A methionine on a helix near the target's C-terminus lay at the heart of this binding site, with hydrophobic neighbours around it and an arginine next door. The target was a DUF2591 domain-containing protein from Rhizobium, and the binder a 122-residue nanobody.

Target sequence: MNIVDVIKDLNSANEGTRVLDEQLAQLLGWARRTKSLSDVSKGEKKAKEPWHSGDSPDPRKVPFYTSNLGHAFQFAEELCPRARLGSSWEDRRGSARINDDRYVQAATPQIALCIAALMTAMRGGLFSQPSS

Starting nanobody: QVQLQESGGGLVQAGGSLRLSCAVSGSISNIFSTDWYRQAPGKQRELVASLMILGFTDYADSVKGRFTITRDNAKNTVYLQMNSLKPEDTAVYYCHAGNLRNPGSFNLDNYWGQGTQVTVSS

Numbering runs sequentially along each chain, without an antibody scheme. Every structure and binding outcome here was computed, and none was measured.

That methionine, target M122, initially touched binder F32 in CDR1 and binder F106 and L108 in CDR3. CDR2 reached across target V4, I7, N11, R102, V104 and M119, while binder D58 formed a salt bridge with target R123. Each variant was made from the incumbent, the best design so far, and compared with it. All changes were to the binder.

## Variant 1: CDR1 and CDR3

The call for F32→G and S105→D was that predicted binding fell sharply. F32 had rested against target M119, M122 and R123, whereas S105 only grazed target I3. No reliable complex emerged. Losing the aromatic ring was a plausible cause, though the new charge could have contributed.

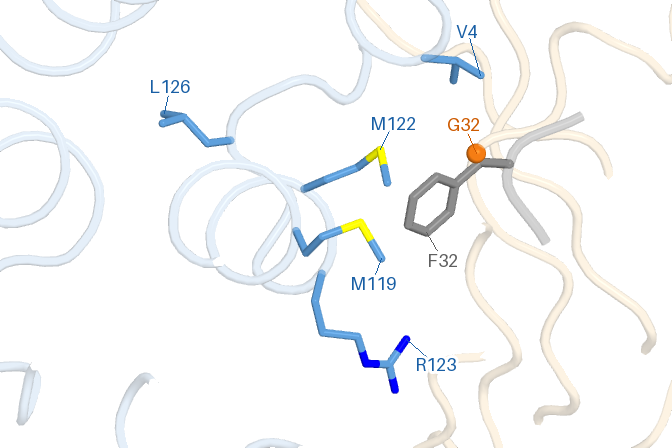
F32→G beside target M119, M122 and R123, with the old side chain gray, the new one orange and target residues blue. Throughout, dashed lines are the polar contacts of just the one model drawn; the text follows the consensus of the predictions, so the two can differ.

## Variant 2: CDR2 and CDR3

There was reason to expect that L54→D, L100→F and R101→F made binding much weaker. L54 had touched target I7 and N11, L100 had met target N2 and V4, and R101 had no stable partner. The variant could not be placed with confidence. Charge beside I7 or crowding near V4 might have been responsible.

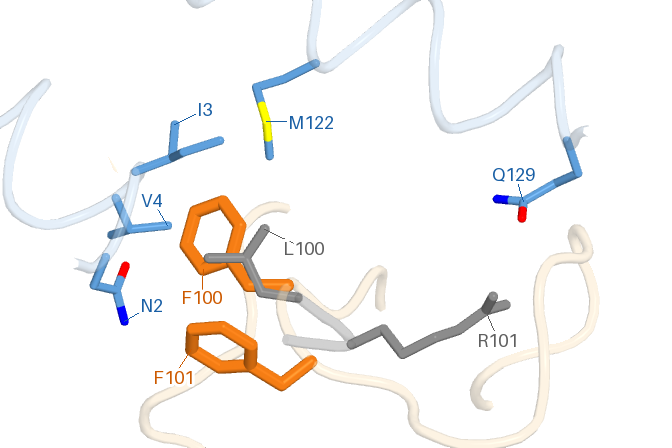
L100→F and R101→F near target N2, I3 and V4, overlaid on the earlier pose.

## Variant 3: Positions 30, 31 and 52

With N30→S, I31→V and M52→E, the binder was predicted to bind the target more avidly, and this variant became the incumbent. S30 preserved the hydrogen bond to target N2, and V31 still brushed target V4. M52 had simply leaned on target R123; E52 kept that contact, reached target M119 and took over the salt bridge from binder D58. Combining packing with charge pairing probably helped, although E52 was not tested alone.

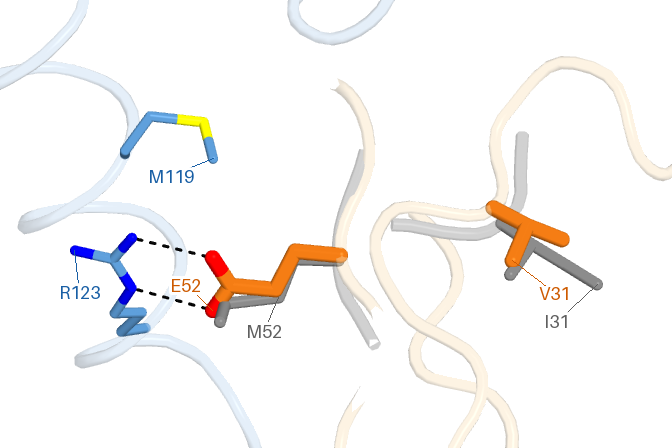
M52→E and I31→V, with target M119 and R123.

## Variant 4: Along CDR3

Versus the incumbent, the variant with G98→R, L100→Q and G104→L was predicted to be the stronger binder, and it took over. Q100 gave up leucine's contact with target M122 but hydrogen-bonded to the backbone of target I3 and V4. L104 lay against target M1, replacing glycine's backbone hydrogen bond with nonpolar contact. R98 found no lasting partner. The new interactions may have outweighed losses elsewhere, including binder S30's bond to target N2.

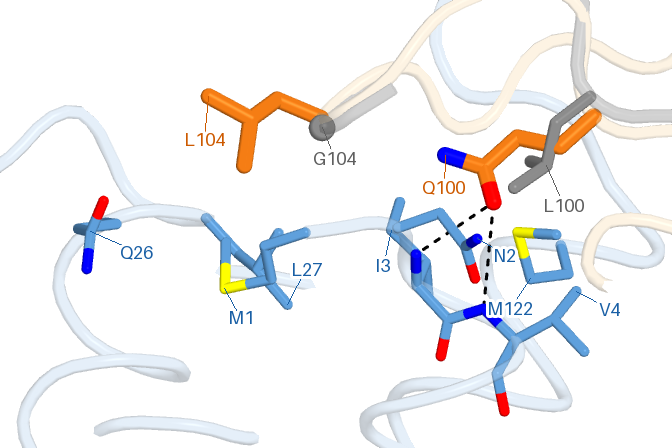
L100→Q and G104→L beside target M1, N2, I3 and V4.

## Variant 5: Positions 30 and 107

The model suggested that S30→N and N107→R left affinity about where it was, so the incumbent stayed. N30 restored a hydrogen bond to target N2, and R107, like the asparagine, only skimmed target S128. A hydrogen bond at the rim may be worth little when water can supply one instead.

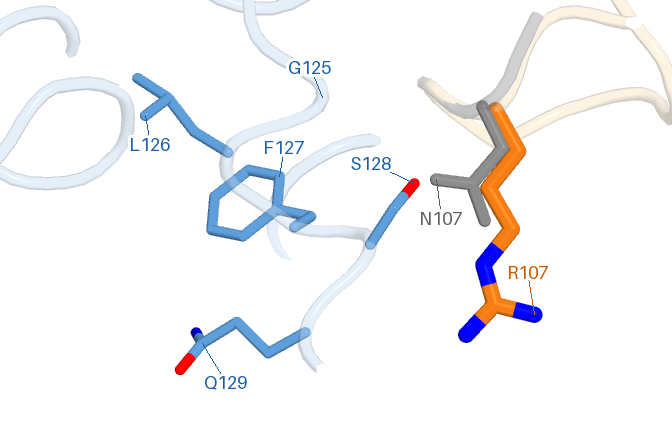
N107→R near target F127, S128 and Q129.

## Variant 6: Three phenylalanines

For F32→D, F56→S and F106→L, the computed verdict was that binding went far down. F32 had covered target M119, M122 and R123; F56, target R102, V104 and M119; and F106, target I3, L79, L118, A121 and M122. No credible arrangement remained, probably because so much nonpolar surface disappeared at once.

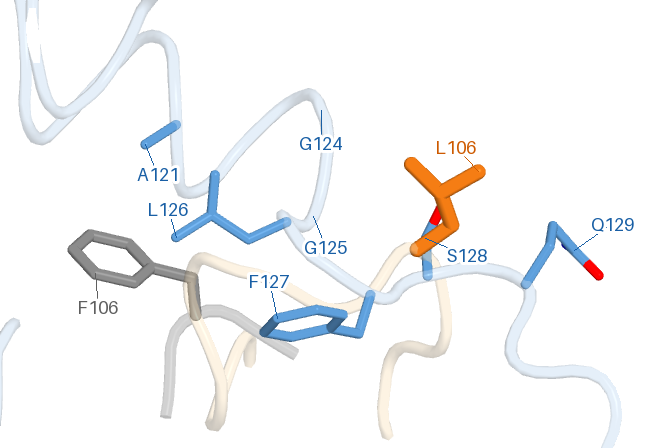
F106→L overlaid on the earlier pose, near target A121, L126 and F127.

## Variant 7: Positions 57 and 107

T57→Q and N107→L were expected to make binding neither appreciably stronger nor weaker, and were not kept. Position 57 hydrogen-bonded to target R102 through its backbone, which glutamine did just as threonine had. L107 lost only a glancing contact with target S128. Neither side chain seemed to matter much.

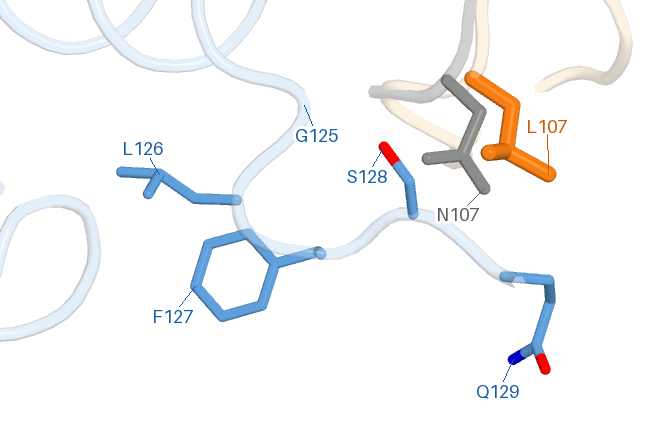
N107→L beside target residues G125 to Q129.

## Variant 8: Across the three loops

With S29→N, F56→H and F106→T, the binder was predicted to hold the target less avidly. N29 gained a backbone hydrogen bond to target K8. However, H56 retained only target R102, and T106 only target M122. Smaller, more polar side chains apparently could not cover the hydrophobic surfaces that the phenylalanines had reached.

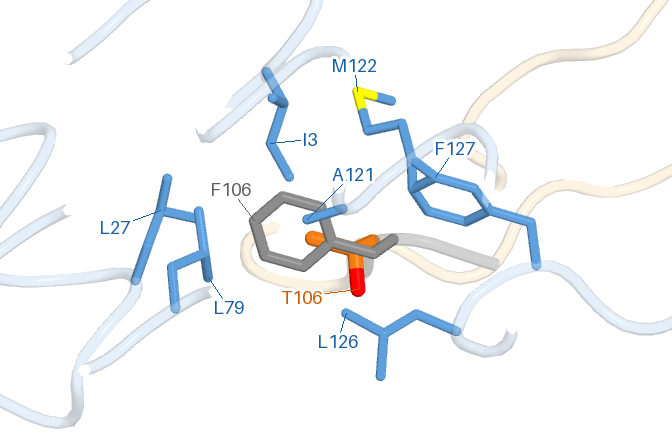
F106→T with target I3, L79, A121 and M122.

## Variant 9: Positions 31 and 53

The V31→A and I53→S variant was computed to be a much weaker binder than the incumbent, and its modelled position was uncertain. V31 had scarcely met target V4, but I53 had nestled among target V4, I7 and M119. A small hydroxyl side chain would fill that greasy space poorly, making I53→S the likelier cause.

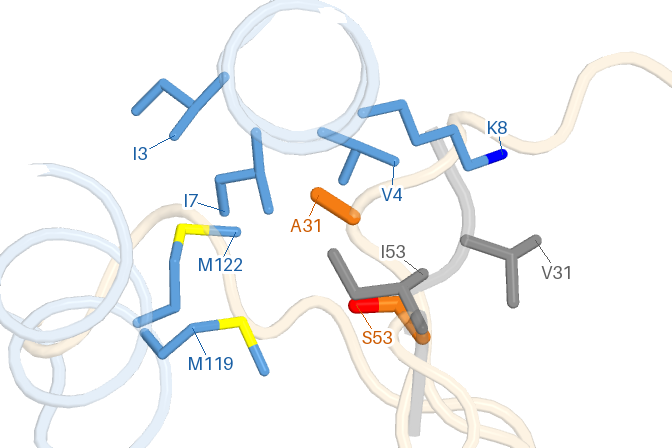
I53→S and V31→A overlaid on the earlier pose, near target V4, I7 and M119.

## Variant 10: Positions 58, 103 and 106

Modelling suggested that D58→G, P103→E and F106→S left affinity lower than before. G58 lost a faint contact with target R102, and E103 stayed on the fringe, by target M1 and N2. S106 kept none of phenylalanine's hydrophobic contacts, and the binder shifted. Binder S29 gained a backbone hydrogen bond to target K8 and binder F32 reached target V4, apparently without making up the loss.

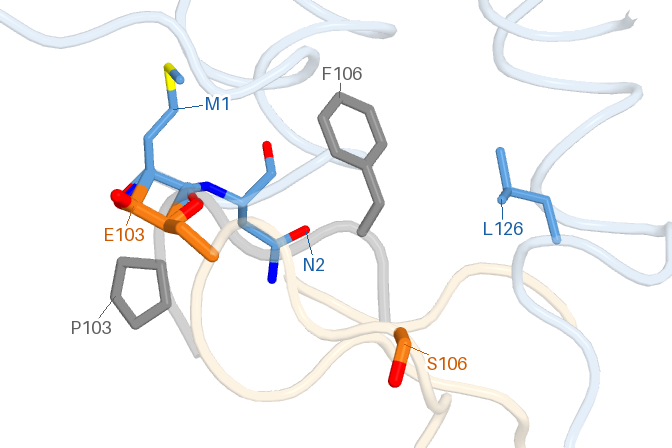
F106→S and P103→E with target M1, N2 and L126, the old binder overlaid on the new pose.

## Variant 11: Positions 56, 105 and 106

The prediction for F56→W, S105→F and F106→M was a steep drop in binding. W56 kept the same partners, and F105 remained marginal beside target I3. M106 held target I3, L79 and M122 but lost L118 and A121, while binder L104 left target M1. A flexible chain may have fitted less well than a flat ring, but the contacts did not fully explain so large a drop.

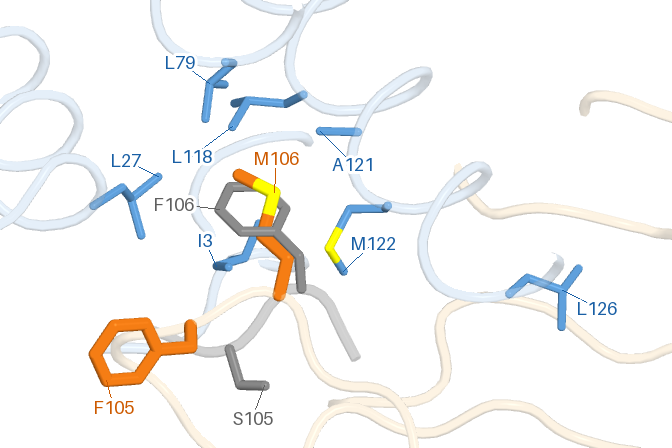
F106→M and S105→F with target I3, L79, L118, A121 and M122.

## Variant 12: Positions 56, 58 and 105

There were grounds to expect weaker binding from F56→S, D58→E and S105→L. S56 lost target V104 and M119 and hardly reached target R102, while positions 58 and 105 stayed peripheral. Binder P103 gained contacts with target N2 and I3, but binder E52 packed less against target R123 and binder L104 left target M1. The missing ring was the most direct explanation.

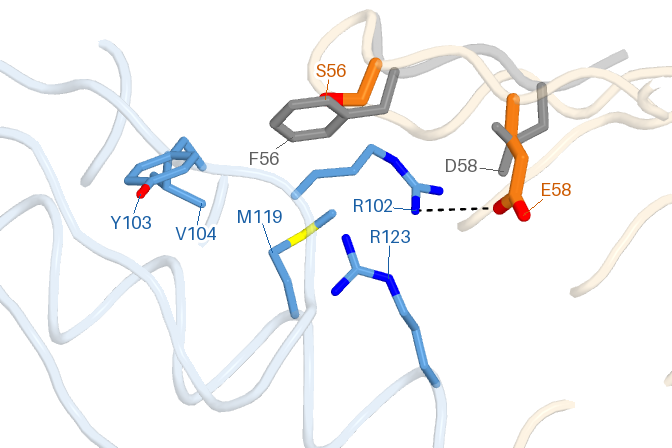
F56→S and D58→E beside target R102, V104, M119 and R123.

## Variant 13: Positions 32, 54 and 106

With F32→N, L54→F and F106→I, the binder was expected to bind far less avidly. The changes removed both rings flanking target M122 and added bulk beside target I7 and N11. The model found no convincing complex, so their separate effects could not be traced.

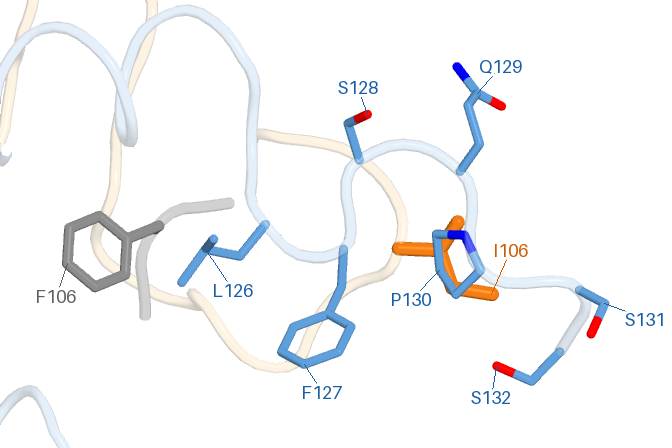
F106→I overlaid on the earlier pose, near target residues L126 to S132.

## Variant 14: Positions 54, 58 and 106

Against the incumbent, the variant with L54→I, D58→P and F106→A was predicted to be the weaker binder. I54 added target K8 and M119 to leucine's partners, but A106 touched only target M122 and F127. Binder T57 lost its backbone bond to target R102, perhaps because the adjacent proline constrained the chain. Gains along the target's first helix evidently did not compensate.

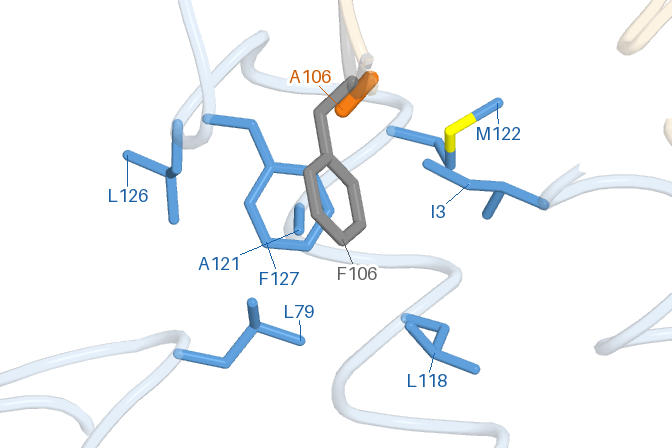
F106→A with target I3, L79, L118, M122 and F127.

## Variant 15: Three neighbours in CDR3

The model put affinity far lower after L104→F, S105→M and F106→L. F104 still lay against target M1, and M105 still only brushed target I3. L106 kept phenylalanine's partners except target L118. That modest difference did not account for the size of the decline.

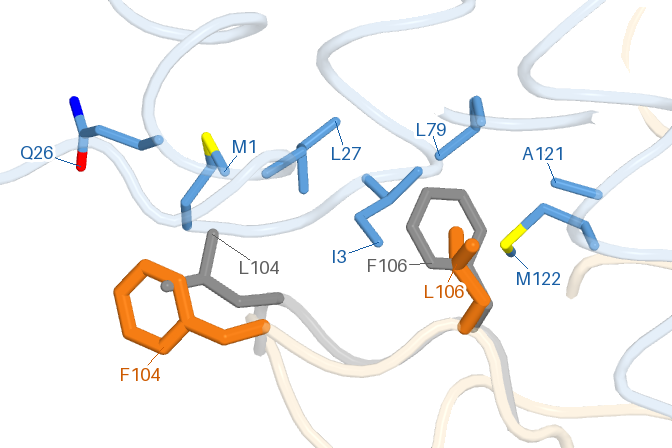
F106→L and L104→F with target M1, I3, L79, A121 and M122.

## Variant 16: Positions 29, 54 and 56

For S29→R, L54→Y and F56→L, the call was that predicted binding went sharply down. R29 hovered near target V4, D5 and K8, and Y54 kept target I7 and N11. L56 retained target M119 but lost R102 and V104. Leucine probably lacked the ring's reach and its flat face for lying against arginine, though the other changes may have shared the cost.

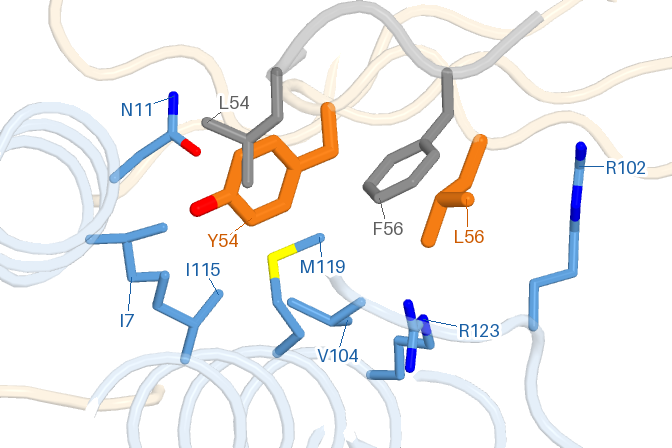
L54→Y and F56→L beside target I7, N11, R102, V104 and M119.

## Variant 17: Positions 56, 58 and 100

F56→D, D58→S and Q100→R were expected to make binding much weaker, and no dependable pose was obtained. One charge replaced the ring against target V104 and M119, and another replaced the glutamine bonded to the backbone of target I3 and V4. Either might have been costly to bury.

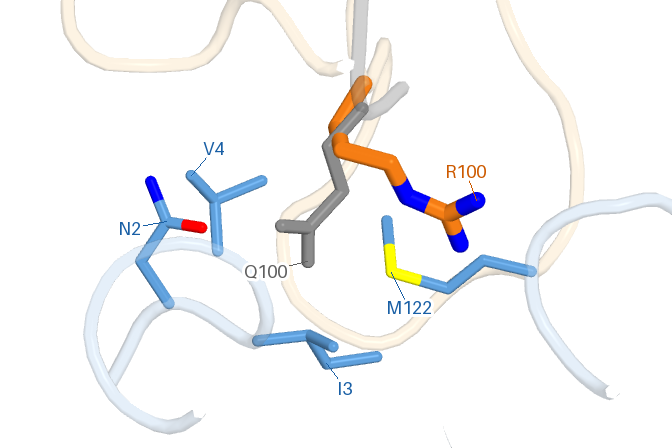
Q100→R near target N2, I3, V4 and M122.

## Variant 18: Positions 99 and 100

With N99→S and Q100→L, the binder was predicted to bind more avidly, and this variant became the incumbent. Neither residue at 99 steadily touched the target. L100 surrendered glutamine's hydrogen bonds but fitted against target N2, I3, V4 and M122. Binder P103 also gained a backbone hydrogen bond with target I3. Leucine plausibly suited this largely nonpolar spot, suggesting that variant 4's gain came from its other changes, although position 100 was never changed alone.

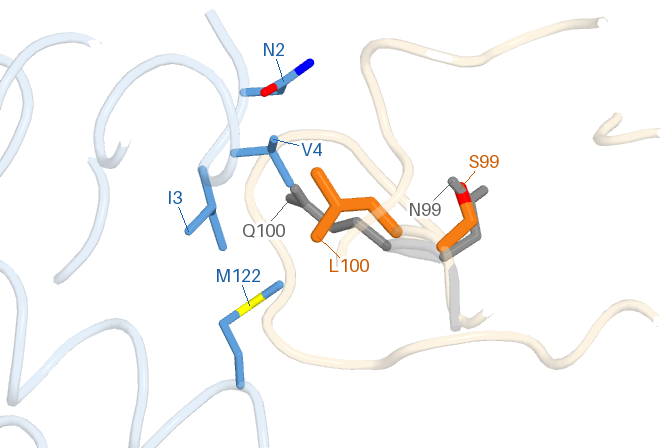
Q100→L and N99→S with target N2, I3, V4 and M122.

## What the target favored

The best design overall was variant 18: QVQLQESGGGLVQAGGSLRLSCAVSGSISSVFSTDWYRQAPGKQRELVASLEILGFTDYADSVKGRFTITRDNAKNTVYLQMNSLKPEDTAVYYCHARSLRNPLSFNLDNYWGQGTQVTVSS

It carried N30→S, I31→V, M52→E, G98→R, N99→S and G104→L, with position 100 back at its original leucine. It had a confidently modelled interface and was predicted to bind far better than the starting nanobody.

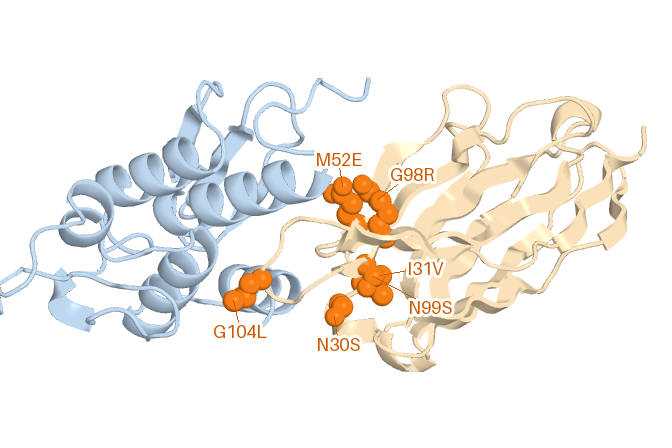
The final complex, with the target pale blue, the binder pale orange and side chains that differ from the start as orange spheres.

The predictions favored broad hydrophobic coverage around target M119 and M122. Binder F106 reached toward target I3, L79 and L118, F32 covered both methionines, and F56 extended to target R102 and V104. Every variant replacing one of these phenylalanines fared worse, though always alongside other changes.

Aliphatic side chains suited the target's N-terminal stretch: binder I53 and L54 along the first helix, L100 by target I3 and V4, and L104 against target M1. Binder L108 added cover on target M122. The favored charge pair was binder E52 with target R123, while binder T57 and P103 contributed backbone hydrogen bonds. Positions 30, 57 and 107 tolerated the substitutions tried.

The predictions argued against shrinking the central hydrophobic side chains, putting charges in their place, or assuming that another nonpolar residue could stand in for phenylalanine. Extra hydrogen bonds at the rim did not appear to repay the loss of central packing.